Substitutions in a minibinder against a DUF411 domain-containing protein

Target, a DUF411 domain-containing protein from Gammaproteobacteria: MKIVKSFLAAGLLAINAGVSAEEAAEITVYRSPTCSCCEKWLAHLQQDKFTVKDIVIGDIQAIKAKYGVTAELASCHTAIINGYVIEGHVPAGDIRTLLKSKPKVVGIAVPGMPAGTPGMEMGTKKEAYDVVSFDAQHRVQVFNSYQGSQ

Starting minibinder, 67 residues: GIEEILYELVKNAKEEDEYGYLMFLYKVFIKDNASKKTKRRFMKAFEEPARKSPDLKVEFERVFGKQ

Backbone model:
Amino acid sequence: MKIVKSFLAAGLLAINAGVSAEEAAEITVYRSPTCSCCEKWLAHLQQDKFTVKDIVIGDIQAIKAKYGVTAELASCHTAIINGYVIEGHVPAGDIRTLLKSKPKVVGIAVPGMPAGTPGMEMGTKKEAYDVVSFDAQHRVQVFNSYQGSQ
Amino acid sequence: GIEEILYELVKNAKEEDEYGYLMFLYKVFIKDNASKKTKRRFMKAFEEPARKSPDLKVEFERVFGKQ
Repeated sequence: MKIVKSFLAAGLLAINAGVSAEEAAEITVYRSPTCSCCEKWLAHLQQDKFTVKDIVIGDIQAIKAKYGVTAELASCHTAIINGYVIEGHVPAGDIRTLLKSKPKVVGIAVPGMPAGTPGMEMGTKKEAYDVVSFDAQHRVQVFNSYQGSQ
Repeated sequence: GIEEILYELVKNAKEEDEYGYLMFLYKVFIKDNASKKTKRRFMKAFEEPARKSPDLKVEFERVFGKQ
């Protein structure tokens, strides 16, 4: 009688705990008040079940300096999740890969605003672009690549 | 058309991220089919904002630099 009770309760709690942890990921996004394309990227993250903390500030450059984002990597917004820097219109799937693999990097970036990145969709027009990683020694490596179209 | 609409938006812009987005729209809708005259017109409109911002300066060089 007592043995059956104990096994069922333990199994159910373990399953539920594992699922909830990944769905509760909070990403803090710093952006300026006039960045409308940033809003579309935030919606992309929310559709992928990130919890978004949206911080609208006047001095985004101070945030980029604090987190080691150089002008060559820079985009319209800077985000932080689990100690990683996410710069620009990074696809949610690449953020998930980063959080799962936990590489020894500062963060990942999509420099500038390539057409076709999440939040920068322009119909069928897509630029080829890379998601890059960067480390504390300013080394840059390709993290993922996306093909363009005509 | 869209060239004149976009140019007026650039002339009336005030904030760094507005210029960044307008430069993106120029890249997508104007650049590939623009005359040399049109390219110089937009380049001139973005020069001062680009001088004021290191991030805009890098994007300015991507869009208007050595091609």

The target site consists mostly of loops. It offers a polar patch at Ser32 and Thr34, a hydrophobic surface formed by Met113, Ala115, Met120 and Met122, and charges at Lys125 and Glu127. The binder lays helix 2 across these features, while its helix 4 meets the target around Gln61, Ala71, Glu72 and Ala74. All structures and binding effects here are computed, so they are plausible estimates rather than measurements.

Each mutant is built on and compared with the working design, the best so far, which at first is the starting sequence.

1. F24Y adds a hydroxyl to the binder's Phe24, a helix 2 residue resting against target Met113, Ala115, Met120 and Met122. Predicted binding is greatly reduced, and the substitution is dropped. The mutant cannot be placed reliably on the target. One possibility is that, in this sequence, the hydroxyl is buried without finding a hydrogen-bond partner.

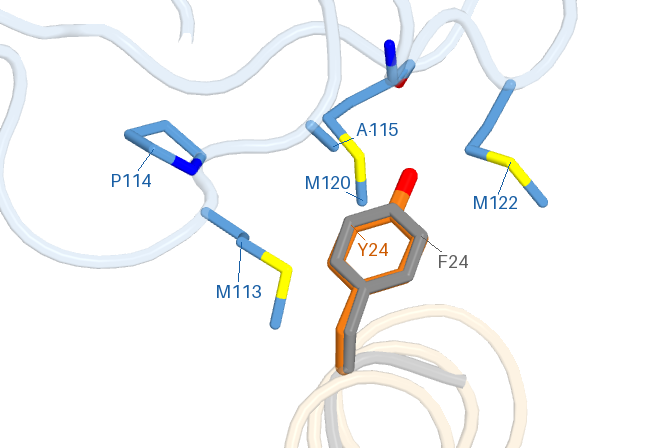
F24Y overlaid on the working design's pose, with the old side chain gray, the new one orange, and target residues including Met113, Met120 and Met122 blue. Each close-up shows one of several predicted models, with close polar atoms joined by dashes; the discussion ignores those that don't recur across predictions.

2. E15D shortens Glu15, a binder loop residue with no consistent target contact. The change is predicted to diminish binding sharply, so Glu15 stays. No dependable bound structure emerges, and the contacts do not explain the loss.

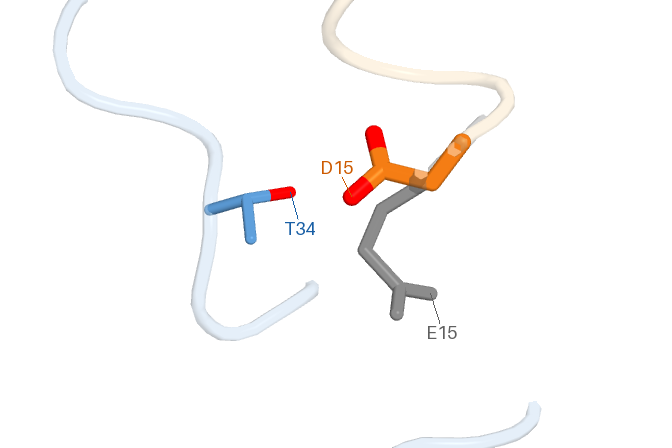
E15D beside target Thr34.

3. E16S and D17F replace two acids in helix 2. The binder's Glu16 hydrogen-bonds to target Gln61, and its Asp17 to target Ser32 and Thr34, including the latter's backbone. Predicted binding is reduced, and neither is kept. The new pose is uncertain, but a phenyl ring cannot supply aspartate's hydrogen bonds, which may account for part of the loss.

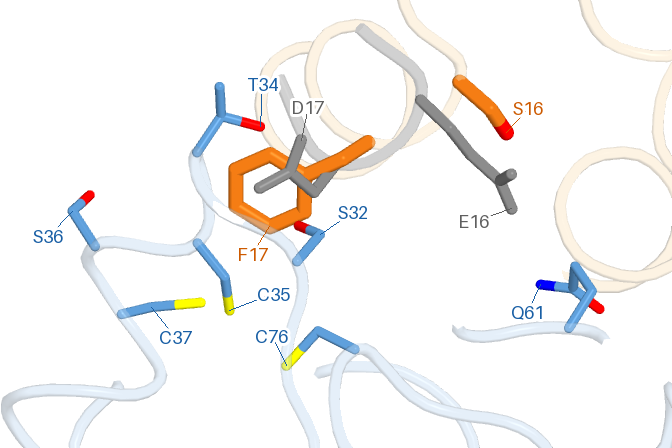
E16S and D17F near target Ser32, Thr34 and Gln61.

4. L25F and K27I both fall in helix 2. Binder Leu25 has no regular partner, whereas Lys27 hydrogen-bonds to the backbone of target Met113 and forms a salt bridge with target Glu127. The pair greatly reduces predicted binding and is discarded. The complex is too uncertain to interpret, though isoleucine can make neither of lysine's polar interactions.

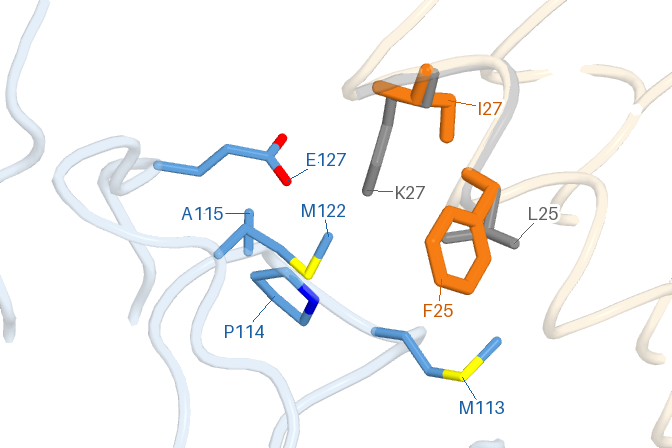
L25F and K27I overlaid on the working design's pose, near target Met113, Met122 and Glu127.

5. K27R changes the same lysine, while V28I enlarges binder Val28, which touches target Met122 and hydrogen-bonds through its backbone to target Lys125. Together they are predicted to diminish binding, and the working design stands. No clear pose results. Charge and hydrophobic character are preserved, so size or shape may matter at one or both positions.

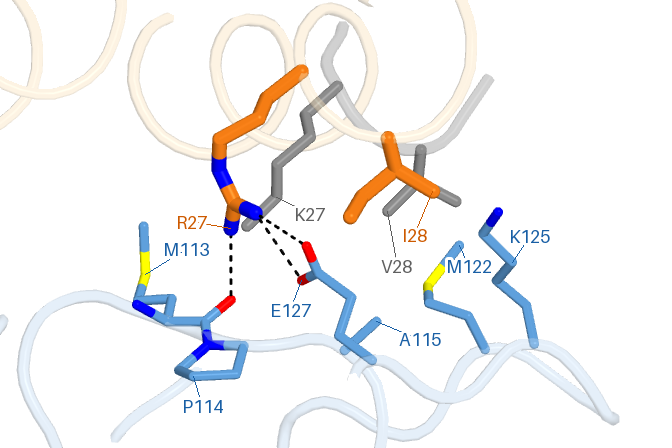
K27R and V28I with target Met113, Met122, Lys125 and Glu127.

6. D17L replaces the aspartate bonded to target Ser32 and Thr34, and V28W replaces the valine against target Met122. Predicted binding is severely reduced, and both are rejected. With no trustworthy placement to inspect, lost hydrogen bonds and crowding by tryptophan are both plausible causes.

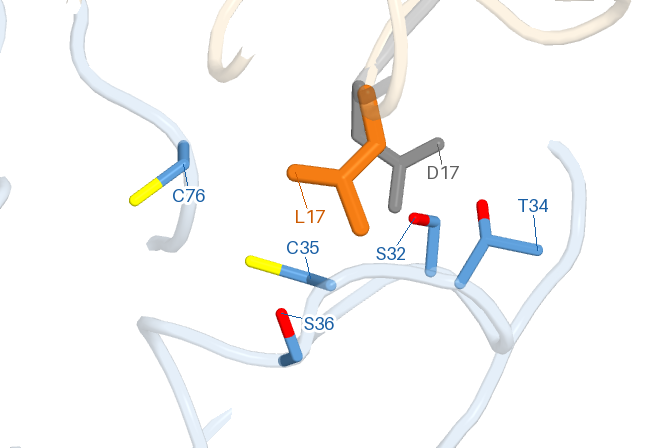
D17L overlaid on the working design's pose, near target Ser32, Thr34 and Cys35.

7. D17L and K27R together alter the binder's links to target Ser32 and Thr34 and to target Met113 and Glu127. This combination is predicted to diminish binding greatly and is set aside. Its pose is unresolved. Leucine resembles aspartate in shape but probably leaves the target's hydroxyls unsatisfied, and arginine may add a cost of its own.

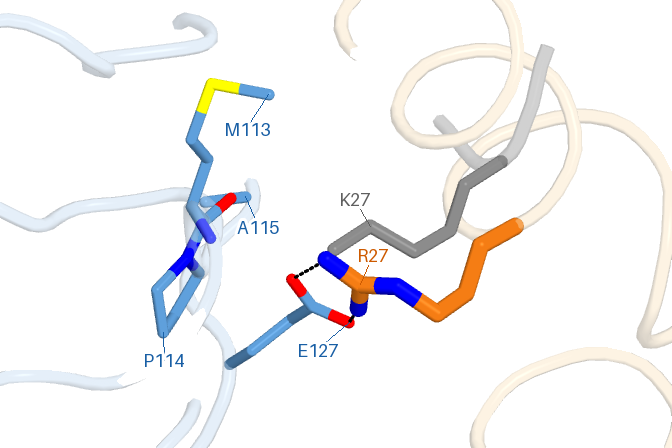
K27R near target Met113 and Glu127.

8. E16Q neutralizes the glutamate bonded to target Gln61, and Y21L replaces a helix 2 tyrosine lying against target Cys37. Predicted binding is essentially unchanged, so the working design stays. Binder Gln16 only grazes target Gln61, and binder Leu21 brushes target Met113. The original contacts appear to be dispensable here.

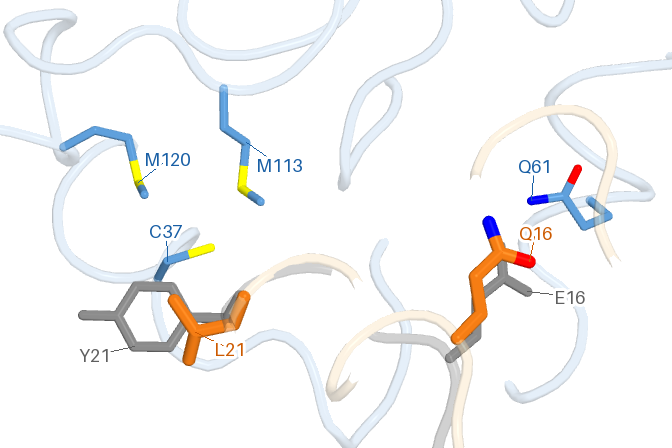
E16Q and Y21L with target Cys37, Gln61, Met113 and Met120.

9. K27Q puts a neutral amide in place of the lysine that engages target Met113 and Glu127. Predicted binding is strongly reduced, and the lysine is retained. Although the mutant has no reliable pose, this single substitution isolates position 27. Glutamine can hydrogen-bond but cannot form a salt bridge, suggesting that charge matters, while the arginine mutants hint that geometry does too.

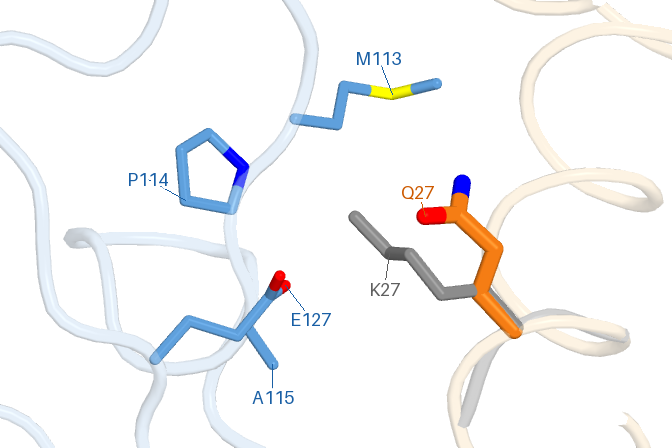
K27Q overlaid on the working design's pose, near target Met113 and Glu127.

10. G20M gives a side chain to binder Gly20, which scarcely reaches target Met113 from helix 2. Predicted binding is improved, and this mutant becomes the working design. The new methionine nestles against target Met113. It probably fills space that glycine left empty, and it may also steady the helix.

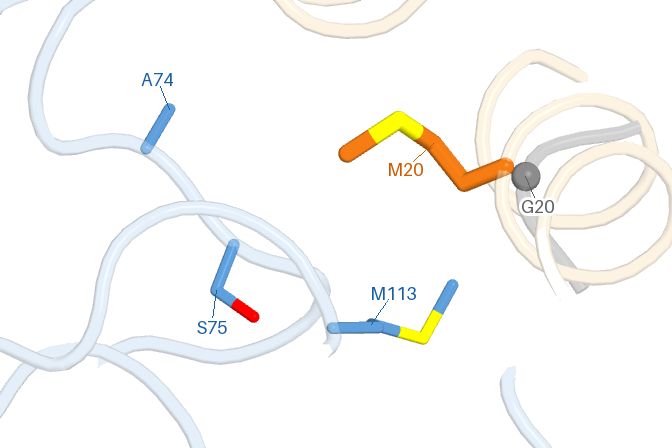
G20M with target Ala74, Ser75 and Met113.

11. E15L replaces a loop glutamate that now lightly touches target Thr34. R62Y replaces a helix 4 arginine that hydrogen-bonds to the backbone of target Glu72 and leans on target Pro111. The pair is predicted to diminish binding sharply and is not kept. No convincing complex emerges. Losing arginine's hydrogen bond could contribute, but position 15 has also proved sensitive by itself.

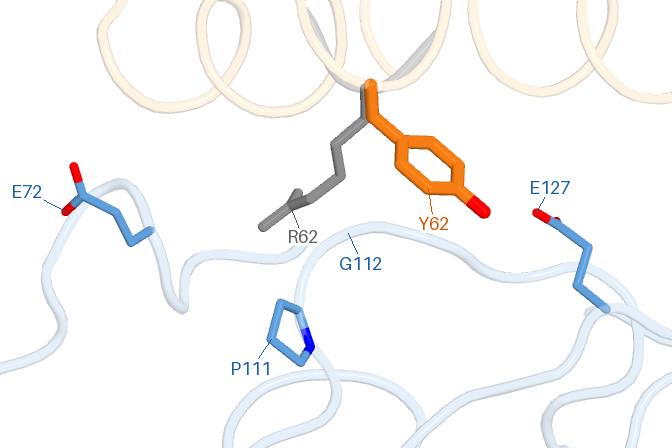
R62Y overlaid on the working design's pose, near target Glu72 and Pro111.

12. E48K reverses the charge of binder Glu48, a helix 3 residue without a lasting target contact. Predicted binding is about the same, and the glutamate stays. The lysine finds no partner either, as expected for a position away from the interface.

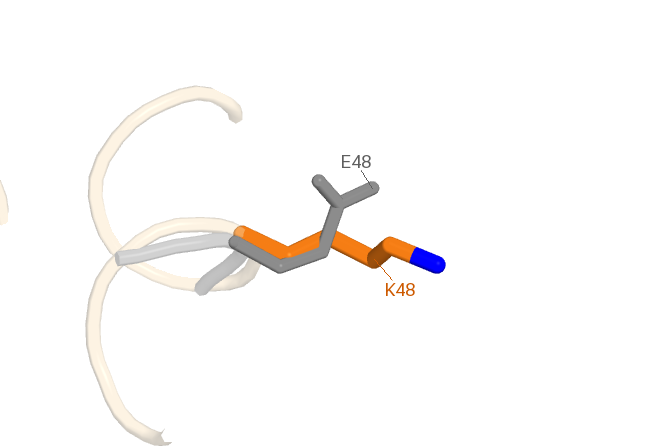
E48K, with no target residue close enough to draw.

13. K31E reverses a charge in the loop after helix 2, and G65Y adds a ring in helix 4. Neither original residue contacts the target consistently. The pair is predicted to boost binding, and both join the working design. Binder Glu31 forms a salt bridge with target Lys125, which also gains a hydrogen bond to the backbone of binder Lys27. Binder Tyr65 makes no regular contact. The new charge pairing is the likelier explanation, although an effect of tyrosine on the helix cannot be excluded.

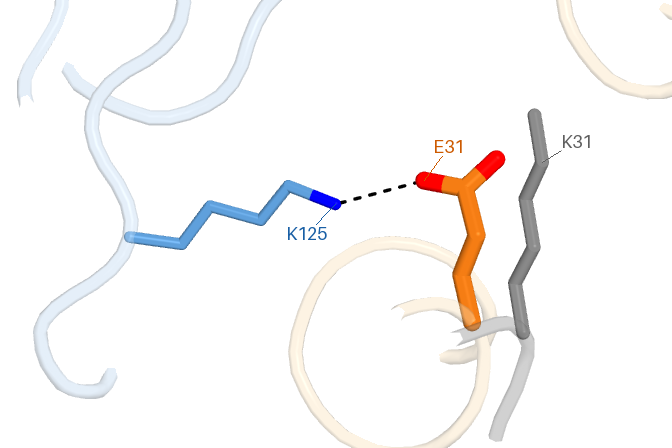
K31E beside target Lys125.

14. E16D shortens a glutamate that now only skims target Gln61, and F24Y again adds a hydroxyl to the ring against target Met113, Ala115, Met120 and Met122. Predicted binding is improved, and both are carried forward. Binder Tyr24 keeps that packing and hydrogen-bonds to the backbones of target Met120, Glu121 and Met122, while binder Asp16 has no steady partner. Elsewhere, the binder's Glu18 meets target Thr34 and its Tyr21 meets target Met113, but its Val28 leaves target Met122. F24Y alone greatly reduced predicted binding in the starting sequence, so context matters. The intervening substitutions, E16D, or both may let the hydroxyl reach its backbone partners.

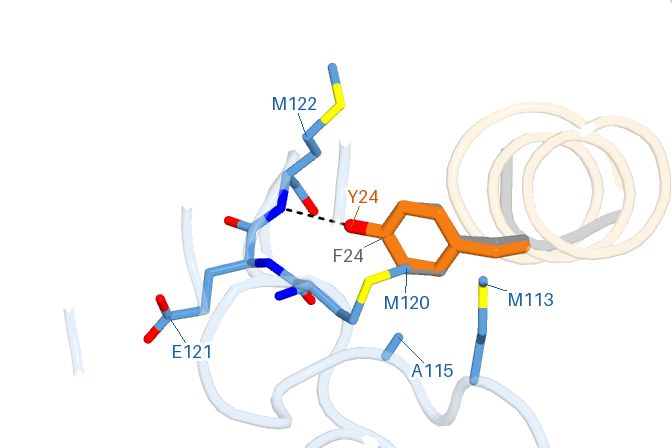
F24Y among target Met113, Ala115, Met120, Glu121 and Met122.

15. E48K returns in the updated working design, where binder Glu48 still lacks a target partner. The substitution leaves predicted binding roughly unchanged and is not adopted. Once more, the lysine makes no persistent contact.

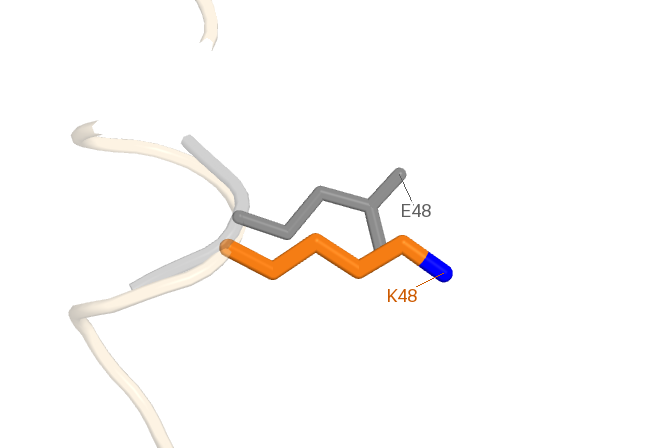
E48K, with no target residue within drawing range.

16. E15D and D17S shorten two side chains at the polar patch. Binder Glu15 now rests on target Thr34. Binder Asp17 hydrogen-bonds to target Ser32, Thr34 and the Cys35 backbone, and packs against the last two residues. Predicted binding is greatly reduced, and neither is kept. Binder Asp15 touches and hydrogen-bonds to target Thr34, but binder Ser17 holds only target Ser32, and binder Tyr24 loses its bond to target Glu121. Serine seems too small to sustain aspartate's network, though E15D, damaging alone earlier, may share the blame.

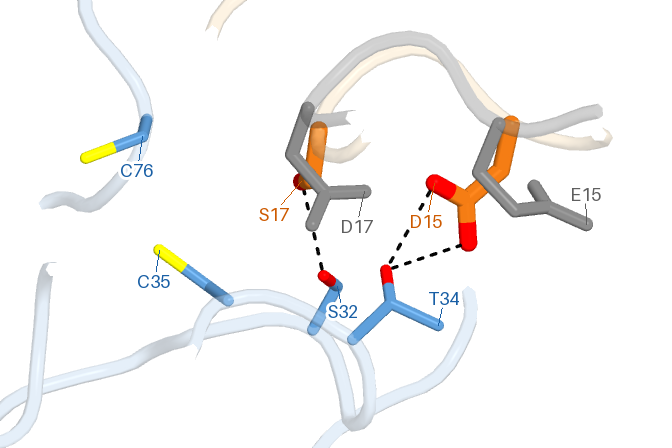
E15D and D17S with target Ser32, Thr34 and Cys35.

17. D17L replaces the same aspartate, and M20V shortens the methionine now lying against target Ser75 and Met113. These are predicted to diminish binding heavily, leaving the working design in place. The mutant's position on the target is uncertain. Leucine cannot reproduce the hydrogen bonds, and short, branched valine may fall short of the surface that methionine covers.

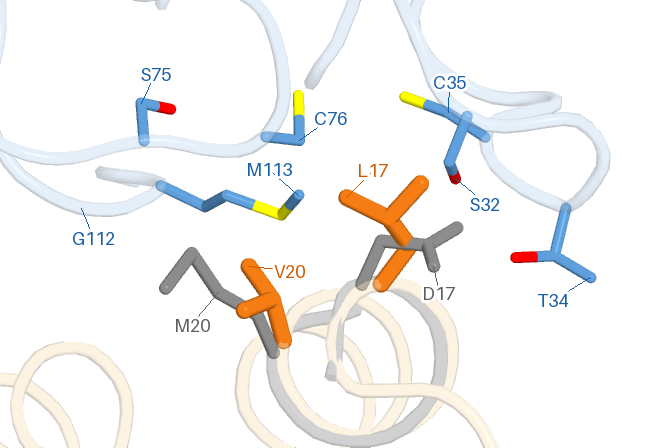
D17L and M20V overlaid on the working design's pose, near target Ser32, Thr34, Ser75 and Met113.

The best design overall is mutant 14, which carries E16D, G20M, F24Y, K31E and G65Y. Its predicted binding is greatly improved over the start, and its interface is modelled with confidence.

Final sequence: GIEEILYELVKNAKEDDEYMYLMYLYKVFIEDNASKKTKRRFMKAFEEPARKSPDLKVEFERVFYKQ

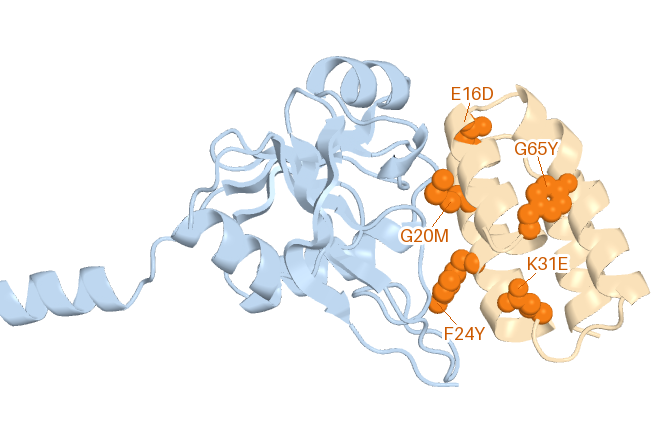
The final complex, with the target pale blue, the binder pale orange, and side chains that differ from the start as orange spheres.

Against this target, the predictions favor a helix with a hydrophobic center and polar anchors on either side. In the center, binder Met20 covers target Met113, and an aromatic ring at position 24 sits among the target's methionines, supported by binder Tyr21, Leu25 and Phe29. Tyrosine at 24 appears favored only when it can hydrogen-bond to the target backbone.

On one side, binder Asp17 engages target Ser32, Thr34 and Cys35. Every mutant replacing it has reduced predicted binding, although each carries a second substitution. On the other side, binder Lys27 links target Met113 and Glu127, and acids at binder positions 31 and 32 pair with target Lys125. From helix 4, Asp55 and Arg62 add hydrogen bonds to target Gln61 and Glu72.

Binder positions 16 and 48 appear to tolerate some change. The predictions argue against hydrophobic or smaller residues at 17, against replacing the lysine at 27, and against assuming that a conservative substitution such as E15D is harmless.